Mutating a minibinder against S-adenosylmethionine decarboxylase

The target is S-adenosylmethionine decarboxylase from a Myxococcales bacterium.

Target sequence: MIELGWHWIVDAFDCDPQRLADVALLTRLLGEVPDALGLRRVGEPQVHVDEAEEPLVVGLVLLAESHFSIHARPRQRVLHADLFSCARFDVERCLLQLSQAYGFSEHRAHFFERSLPRAPGASAR

Starting binder sequence: MTFTMRVEDGRYYIEIELEAYDDNGKLKTLEVYFDLDSKTDVEEVFEKFLELLKDNGLEISESKAEFLRSMLHANKIIFELAQ

Predicted starting complex, target first:
């Protein structure tokens, strides 16, 4: 039996546009969410703001064995988050942190188990 | 596995779409819909979902079951905070 990596993707709807536009909020969450989940961060979050007609606030942070990213779209009132980890993580905590930060209820989530290569003679973890 | 939450007039709705293997190893798709409220016992919903899998001859991994259970608990809290 092999433990698989966890990949969680969420689209959240009817988010608060002011919070979606808040660069400091997104930057803080890229640190606080992994920390709350016990996922080790590698370096600083990278954040980008696209000031086009349809603004986008996007950021990502490398984790020791994974990544976490947020795309916030104020005009569409949508948030996209992506969390991949080679370890299990507390999805409930993650979703609640995002919901409280961005003020959404309605969302669509996807969960994937990510295959890991099995070493010859390896035992289940 | 896809998990969708909607909210309407004091209720919330959960739609779950998953792929699971039957006893013959054949991949099947199951779609489940729950109509819920603040009085919902999340553990009962989780057990009902597991019963639906069993009734359809389907099994899911421990990881998928844990994920679903966590989402169900989070959804009720999100719904309650939005009221």
């Amino acid at each position: 039996m092999i433990e698989l990596g966890w990949h969680w993707i969420v689209d959240a709807f009817d988010c608060d546009p002011q919070r979606l536009a808040d660069v400091a909020l997104l930057t803080r969450l890229l640190g606080e969410v992994p920390d709350a989940l016990g996922l080790r961060r590698v370096g600083e979050p990278q954040v980008h703001v696209d000031e086009a007609e349809e603004p986008l606030v996007v950021g990502l942070v490398l984790l020791a064995e994974s990544h976490f990213s947020i795309h916030a779209r104020p005009r569409q009132r949508v948030l996209h988050a992506d969390l991949f980890s080679c370890a299990r993580f507390d999805v409930e905590r993650c979703l609640l942190q995002l919901s409280q930060a961005y003020g959404f209820s309605e969302h669509r989530a996807h969960f994937f188990e990510r295959s890991l290569p099995r070493a010859p003679g390896a035992s289940a973890r | 596995m896809t998990f969708t939450m909607r909210v309407e007039d004091g209720r919330y709705y959960i739609e779950i779409e998953l792929e699971a293997y039957d006893d013959n190893g054949k991949l099947k798709t199951l779609e489940v819909y729950f109509d819920l409220d603040s009085k919902t016992d999340v553990e009962e919903v989780f057990e009902k979902f597991l019963e639906l899998l069993k009734d359809n001859g389907l099994e899911i991994s421990e990881s998928k079951a844990e994920f679903l259970r966590s989402m169900l608990h989070a959804n009720k809290i999100i719904f309650e905070l939005a009221q």

All structures and binding outcomes here are computed predictions, and none comes from an experiment.

The first step makes two mutations in the starting binder, which serves as the reference: R6K on the first strand, where arginine grazes target E106, and E66Q on the second helix, where glutamate forms a salt bridge with target R88. Predicted binding is weaker. K6 lies against E106, and Q66 keeps a hydrogen bond to R88 without the charge pairing. Neither mutation can be singled out as the cause.

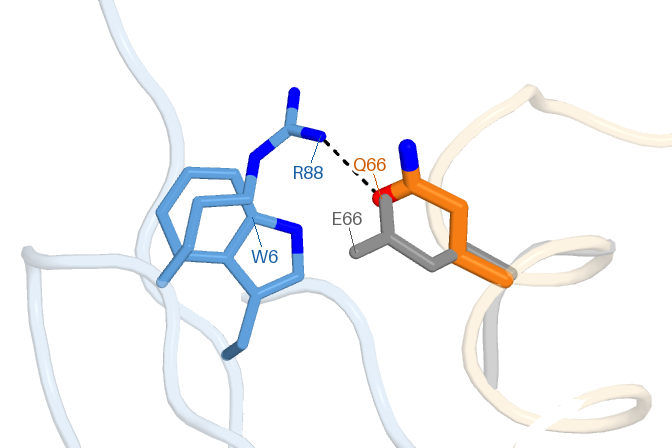
E66Q near target W6 and R88, with the old side chain gray, the new one orange and target residues blue. Each close-up shows one of several predicted models, with close polar atoms joined by dashes; the text follows the consensus of the predictions, so the two can differ.

V7A shortens a first-strand residue whose backbone takes part in a hydrogen bond with target E106. The modelled interface deteriorates. A7 only brushes target S105, and binder I78 loses contact with that serine, although binder R6 gains contact with E106. Valine favors strand conformations more than alanine does, so it may help hold this backbone in place.

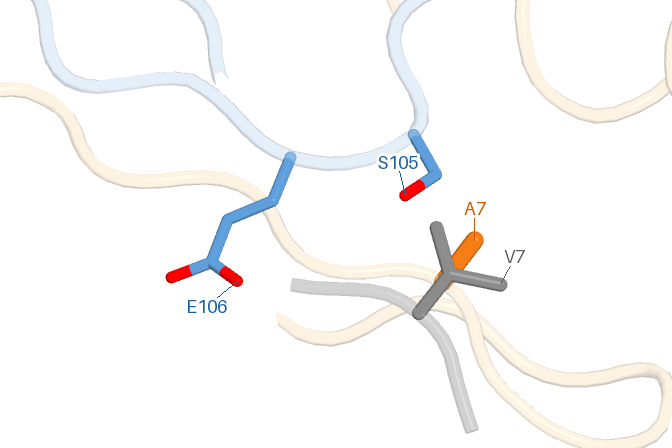
V7A with target S105 and E106.

F67L replaces a ring on the second helix that rests against target W8, V91 and F111. The result is weaker predicted binding. Leucine keeps V91 and F111 but meets target W6 instead of W8, while binder K64 and A74 each lose a packing partner. This aromatic patch probably suits a broad, flat ring better than a smaller branched chain.

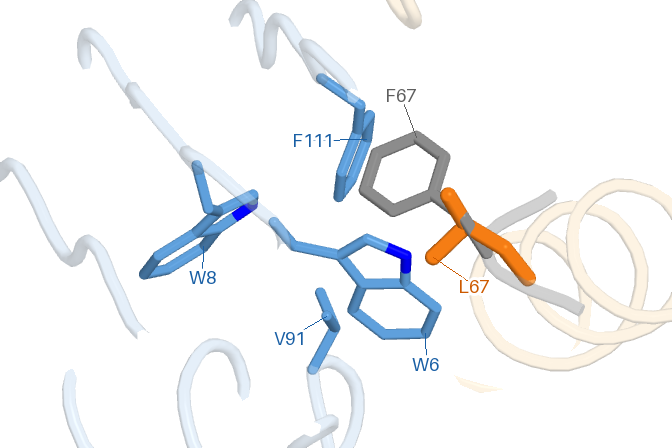
F67L among target W6, W8, V91 and F111.

The next step combines F3V, at a strand position paired through its backbone with target A109, and I77K, at a helix position touching target L96. Predicted binding is essentially unchanged, and the reference stays. V3 preserves the pairing, which needs no aromatic ring. K77 still reaches L96 and adds a salt bridge to target E92, but lost packing at binder A74 and I78 may offset this.

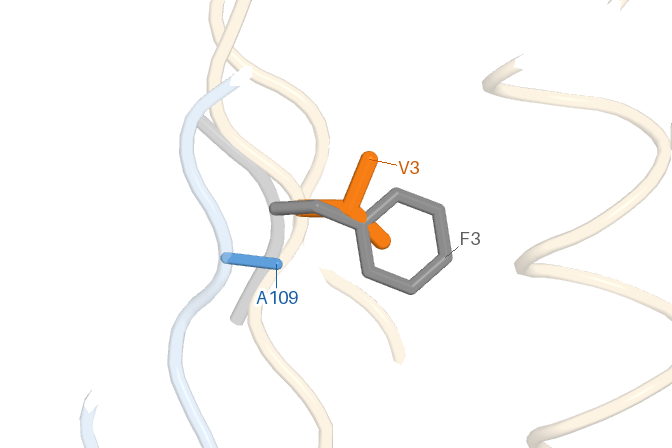
F3V beside target A109.

S61A removes a loop hydroxyl that hydrogen-bonds to target E113, and E66V removes the charge paired with target R88. Together they make predicted binding weaker. A61 has no lasting target contact, and binder S63 and K64 lose their links to target W6 and E113, respectively. V66 leans on W6 while binder E62 takes over R88, so the disturbed loop is the likelier cause.

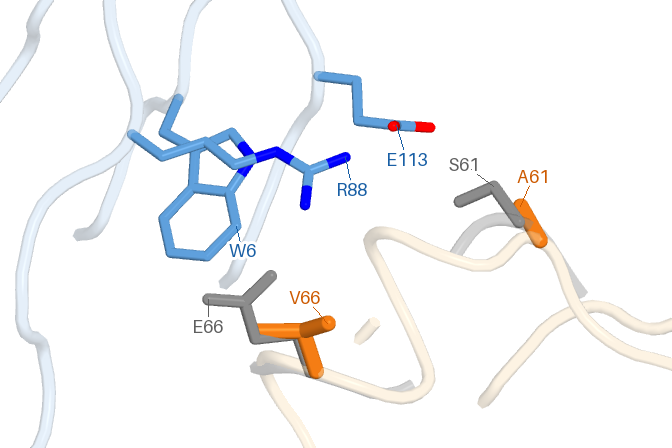
E66V and S61A with target W6, R88 and E113.

S61K and S63N change the serine bonded to target E113 and a nearby helix serine, which hydrogen-bonds to target W6 and nestles against W6 and F111. The modelled interface deteriorates sharply. K61 forms a salt bridge with E113 and N63 also bonds to it, but position 63 leaves the aromatic residues and binder K64 loses E113. Larger side chains may crowd this corner, however complementary their charges.

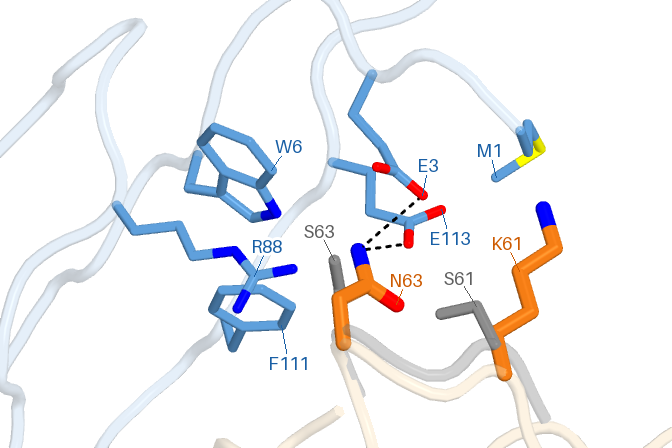
S63N and S61K with target residues including W6, F111 and E113.

H73K alters a helix residue in faint contact with target E92. Predicted binding holds level, and the mutation is not kept. Lysine lies along E92 without forming a salt bridge, suggesting a peripheral position that contributes little.

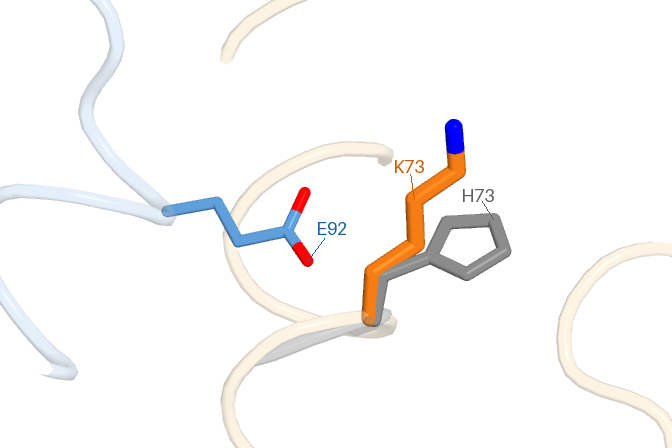
H73K beside target E92.

E66L, made alone, puts a hydrocarbon in place of the glutamate paired with target R88. The modelled interface is about as good as before, and the reference stands. L66 settles against target W6, binder E62 picks up R88, and binder S63 gains a hydrogen bond to target E3. The original salt bridge thus appears replaceable, which adds to the suspicion that S61A did the earlier harm.

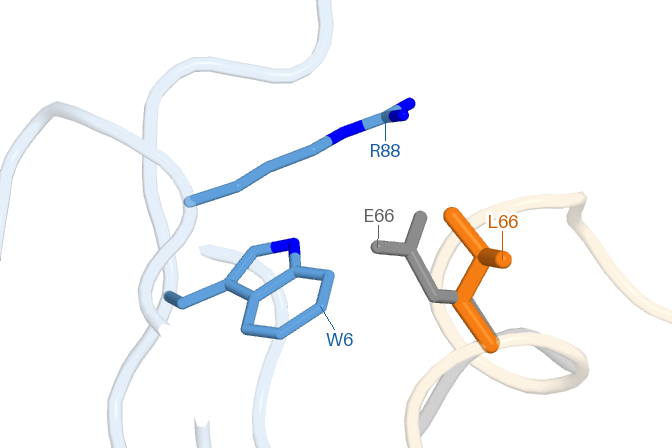
E66L with target W6 and R88.

F3D and M5Q affect strand residues whose backbones pair with target A109 and H107; the methionine also rests against H107. Predicted binding is far weaker. The binder cannot be placed reliably, so new contacts are unknown. Aspartate is a poor strand former, and both replacements are polar, so they may undermine the strand or the nonpolar packing behind it.

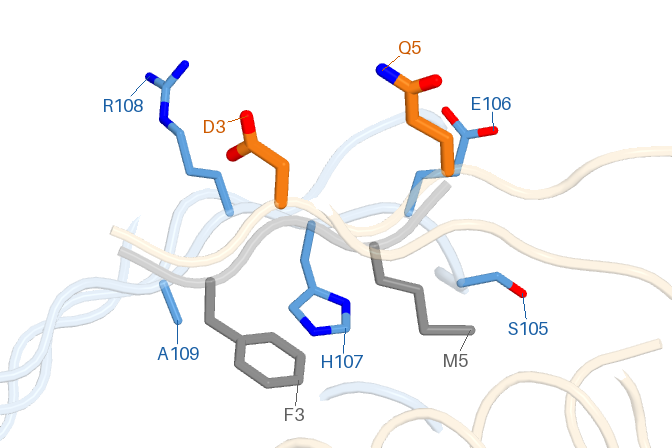
F3D and M5Q laid onto the reference pose, beside target S105 through A109.

S70K lengthens a helix residue that just skims target V91 and E92. There is no appreciable change in predicted binding, and serine stays. K70 contacts V91 and forms a salt bridge with target D90, while binder S63 and A74 lose some packing. The gains and losses may cancel, especially as exposed salt bridges compete with water.

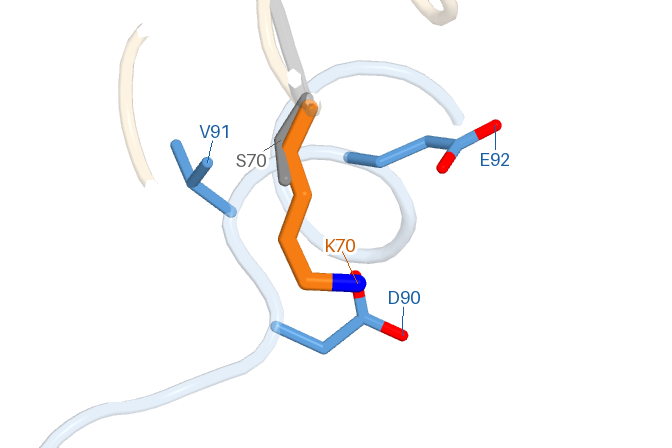
S70K with target D90, V91 and E92.

S61D replaces the serine bonded to target E113, and I78T replaces a helix isoleucine seated against target L95, L96, S99 and S105. A large deterioration of the modelled interface follows. D61 brings a negative charge close to E113, while T78 gives up the isoleucine's partners and touches target F104 instead. Charge repulsion and lost hydrophobic packing are both plausible causes.

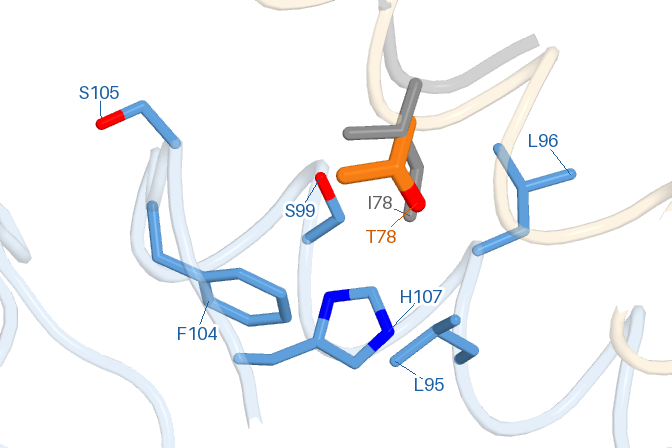
I78T with target residues including L95, L96, S99, F104 and S105.

F67M and M71R change neighbors on one helix face, the former touching target W8, V91 and F111, the latter V91 and L95. Predicted binding becomes much weaker, and no dependable bound arrangement emerges. Losing the ring while introducing a charge against a nonpolar surface could explain this, though the two effects cannot be separated.

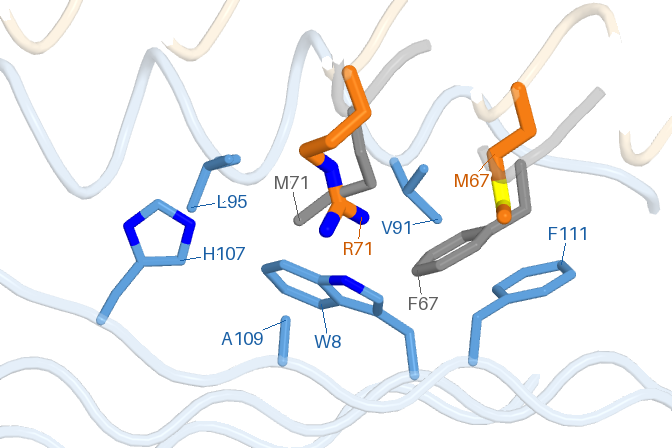
F67M and M71R with target residues including W8, V91, L95 and F111.

L81R changes a residue near the end of the second helix that makes only glancing contact with target Q100. Predicted binding is stronger, and this variant becomes the reference. R81 hydrogen-bonds to Q100, with no contact lost elsewhere. A long hydrogen-bond donor probably suits this polar rim better than leucine does.

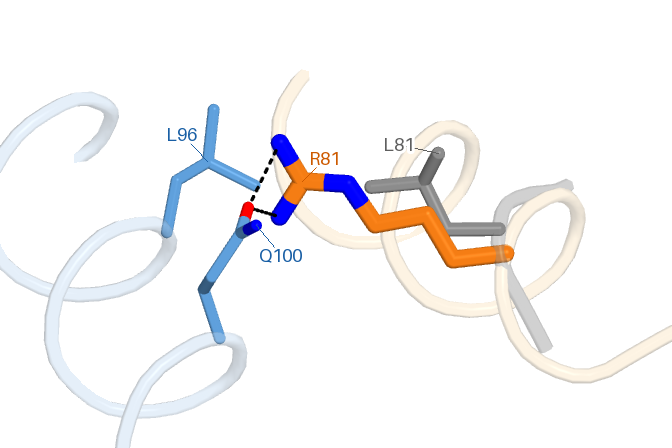
L81R with target L96 and Q100.

F3V returns at the position paired with target A109, now with L50M in the first helix, which has no persistent target contact. The modelled interface improves, and both mutations join L81R in the reference. V3 keeps its backbone bond and M50 stays off the target, while binder S70 gains packing with target V91 and binder M71 with A109. The binder may settle differently, but the credit cannot be assigned to either mutation.

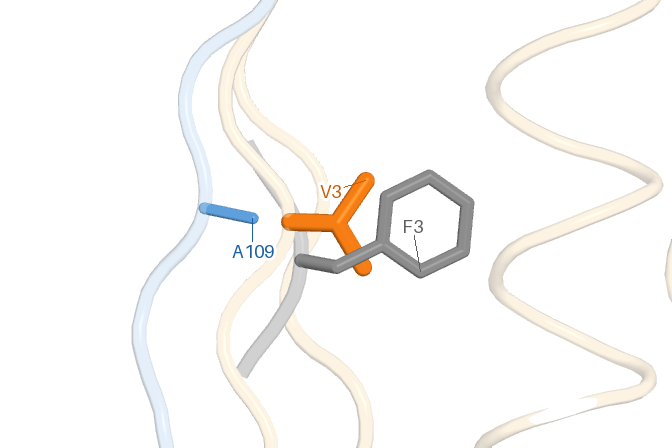
F3V next to target A109.

I77K is now tried alone, replacing the isoleucine against target L96. Predicted binding stays much the same, so the reference is retained. Lysine again touches L96 and forms a salt bridge with target E92, while binder S70 loses target V91. Its long aliphatic stem seems to stand in for isoleucine, with no net gain from the charge.

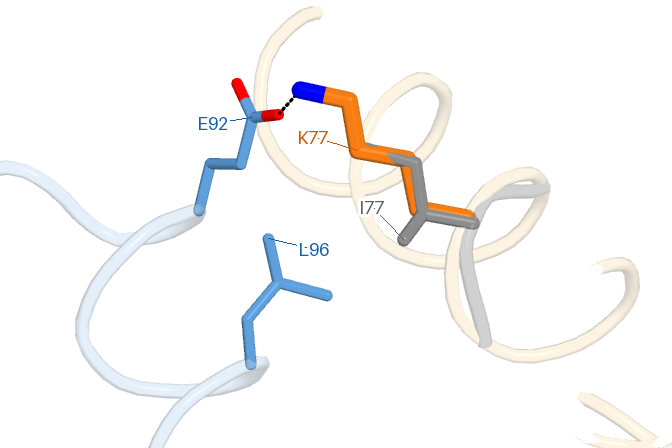
I77K with target E92 and L96.

M1F places a ring at the start of the binder's first strand, where the backbone pairs with target F111. The modelled interface deteriorates. F1 keeps that bond and adds side-chain contact with F111, but binder S63 loses its packing with target F111 and E113, and binder F67 shifts from target W8 toward W6 and F89. The extra ring probably competes with the helix for this patch.

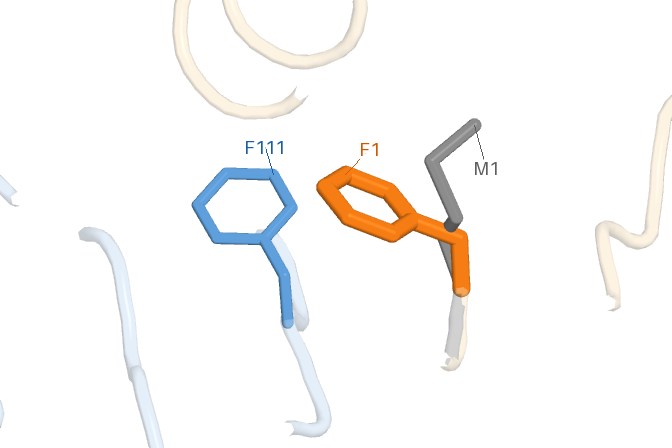
M1F against target F111.

The best design overall carries F3V, L50M and L81R. Its modelled interface is confident and improves on the start, although the R81 bond to target Q100 is not among its steady contacts, leaving that explanation tentative.

Final binder sequence: MTVTMRVEDGRYYIEIELEAYDDNGKLKTLEVYFDLDSKTDVEEVFEKFMELLKDNGLEISESKAEFLRSMLHANKIIFERAQ

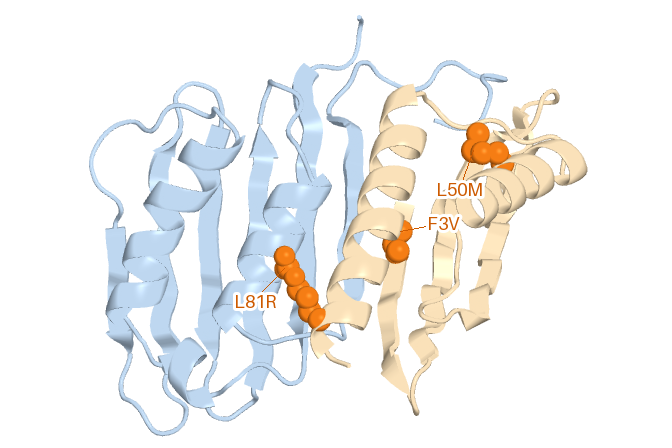
The final complex, with the target pale blue, the binder pale orange and the mutated side chains as orange spheres.

The predictions favor a binder that pairs a strand with the target and lays a helix alongside. Binder positions 1, 3, 5 and 7 supply backbone bonds along target E106 to F111. They do best with methionine at 1 and 5 and valine at 7, while valine serves at 3. On the helix, the favored side chains are phenylalanine at 67 for target W8, V91 and F111, and nonpolar M71, A74 and I78 for the surface around target L95. Small serines at binder 61 and 63 suit target E113 and W6, and arginine is favored at 81, near target Q100.

Binder positions 66, 70, 73 and 77 tolerate some change, but added lysines at the latter three bring no predicted gain. The models argue against a ring at 1, alanine at 7 and leucine at 67. On the less direct evidence of paired mutations, they also disfavor polar replacements at 3 and 5, larger residues at 61 and 63, an acid beside target E113, and charged or polar groups at 71 and 78.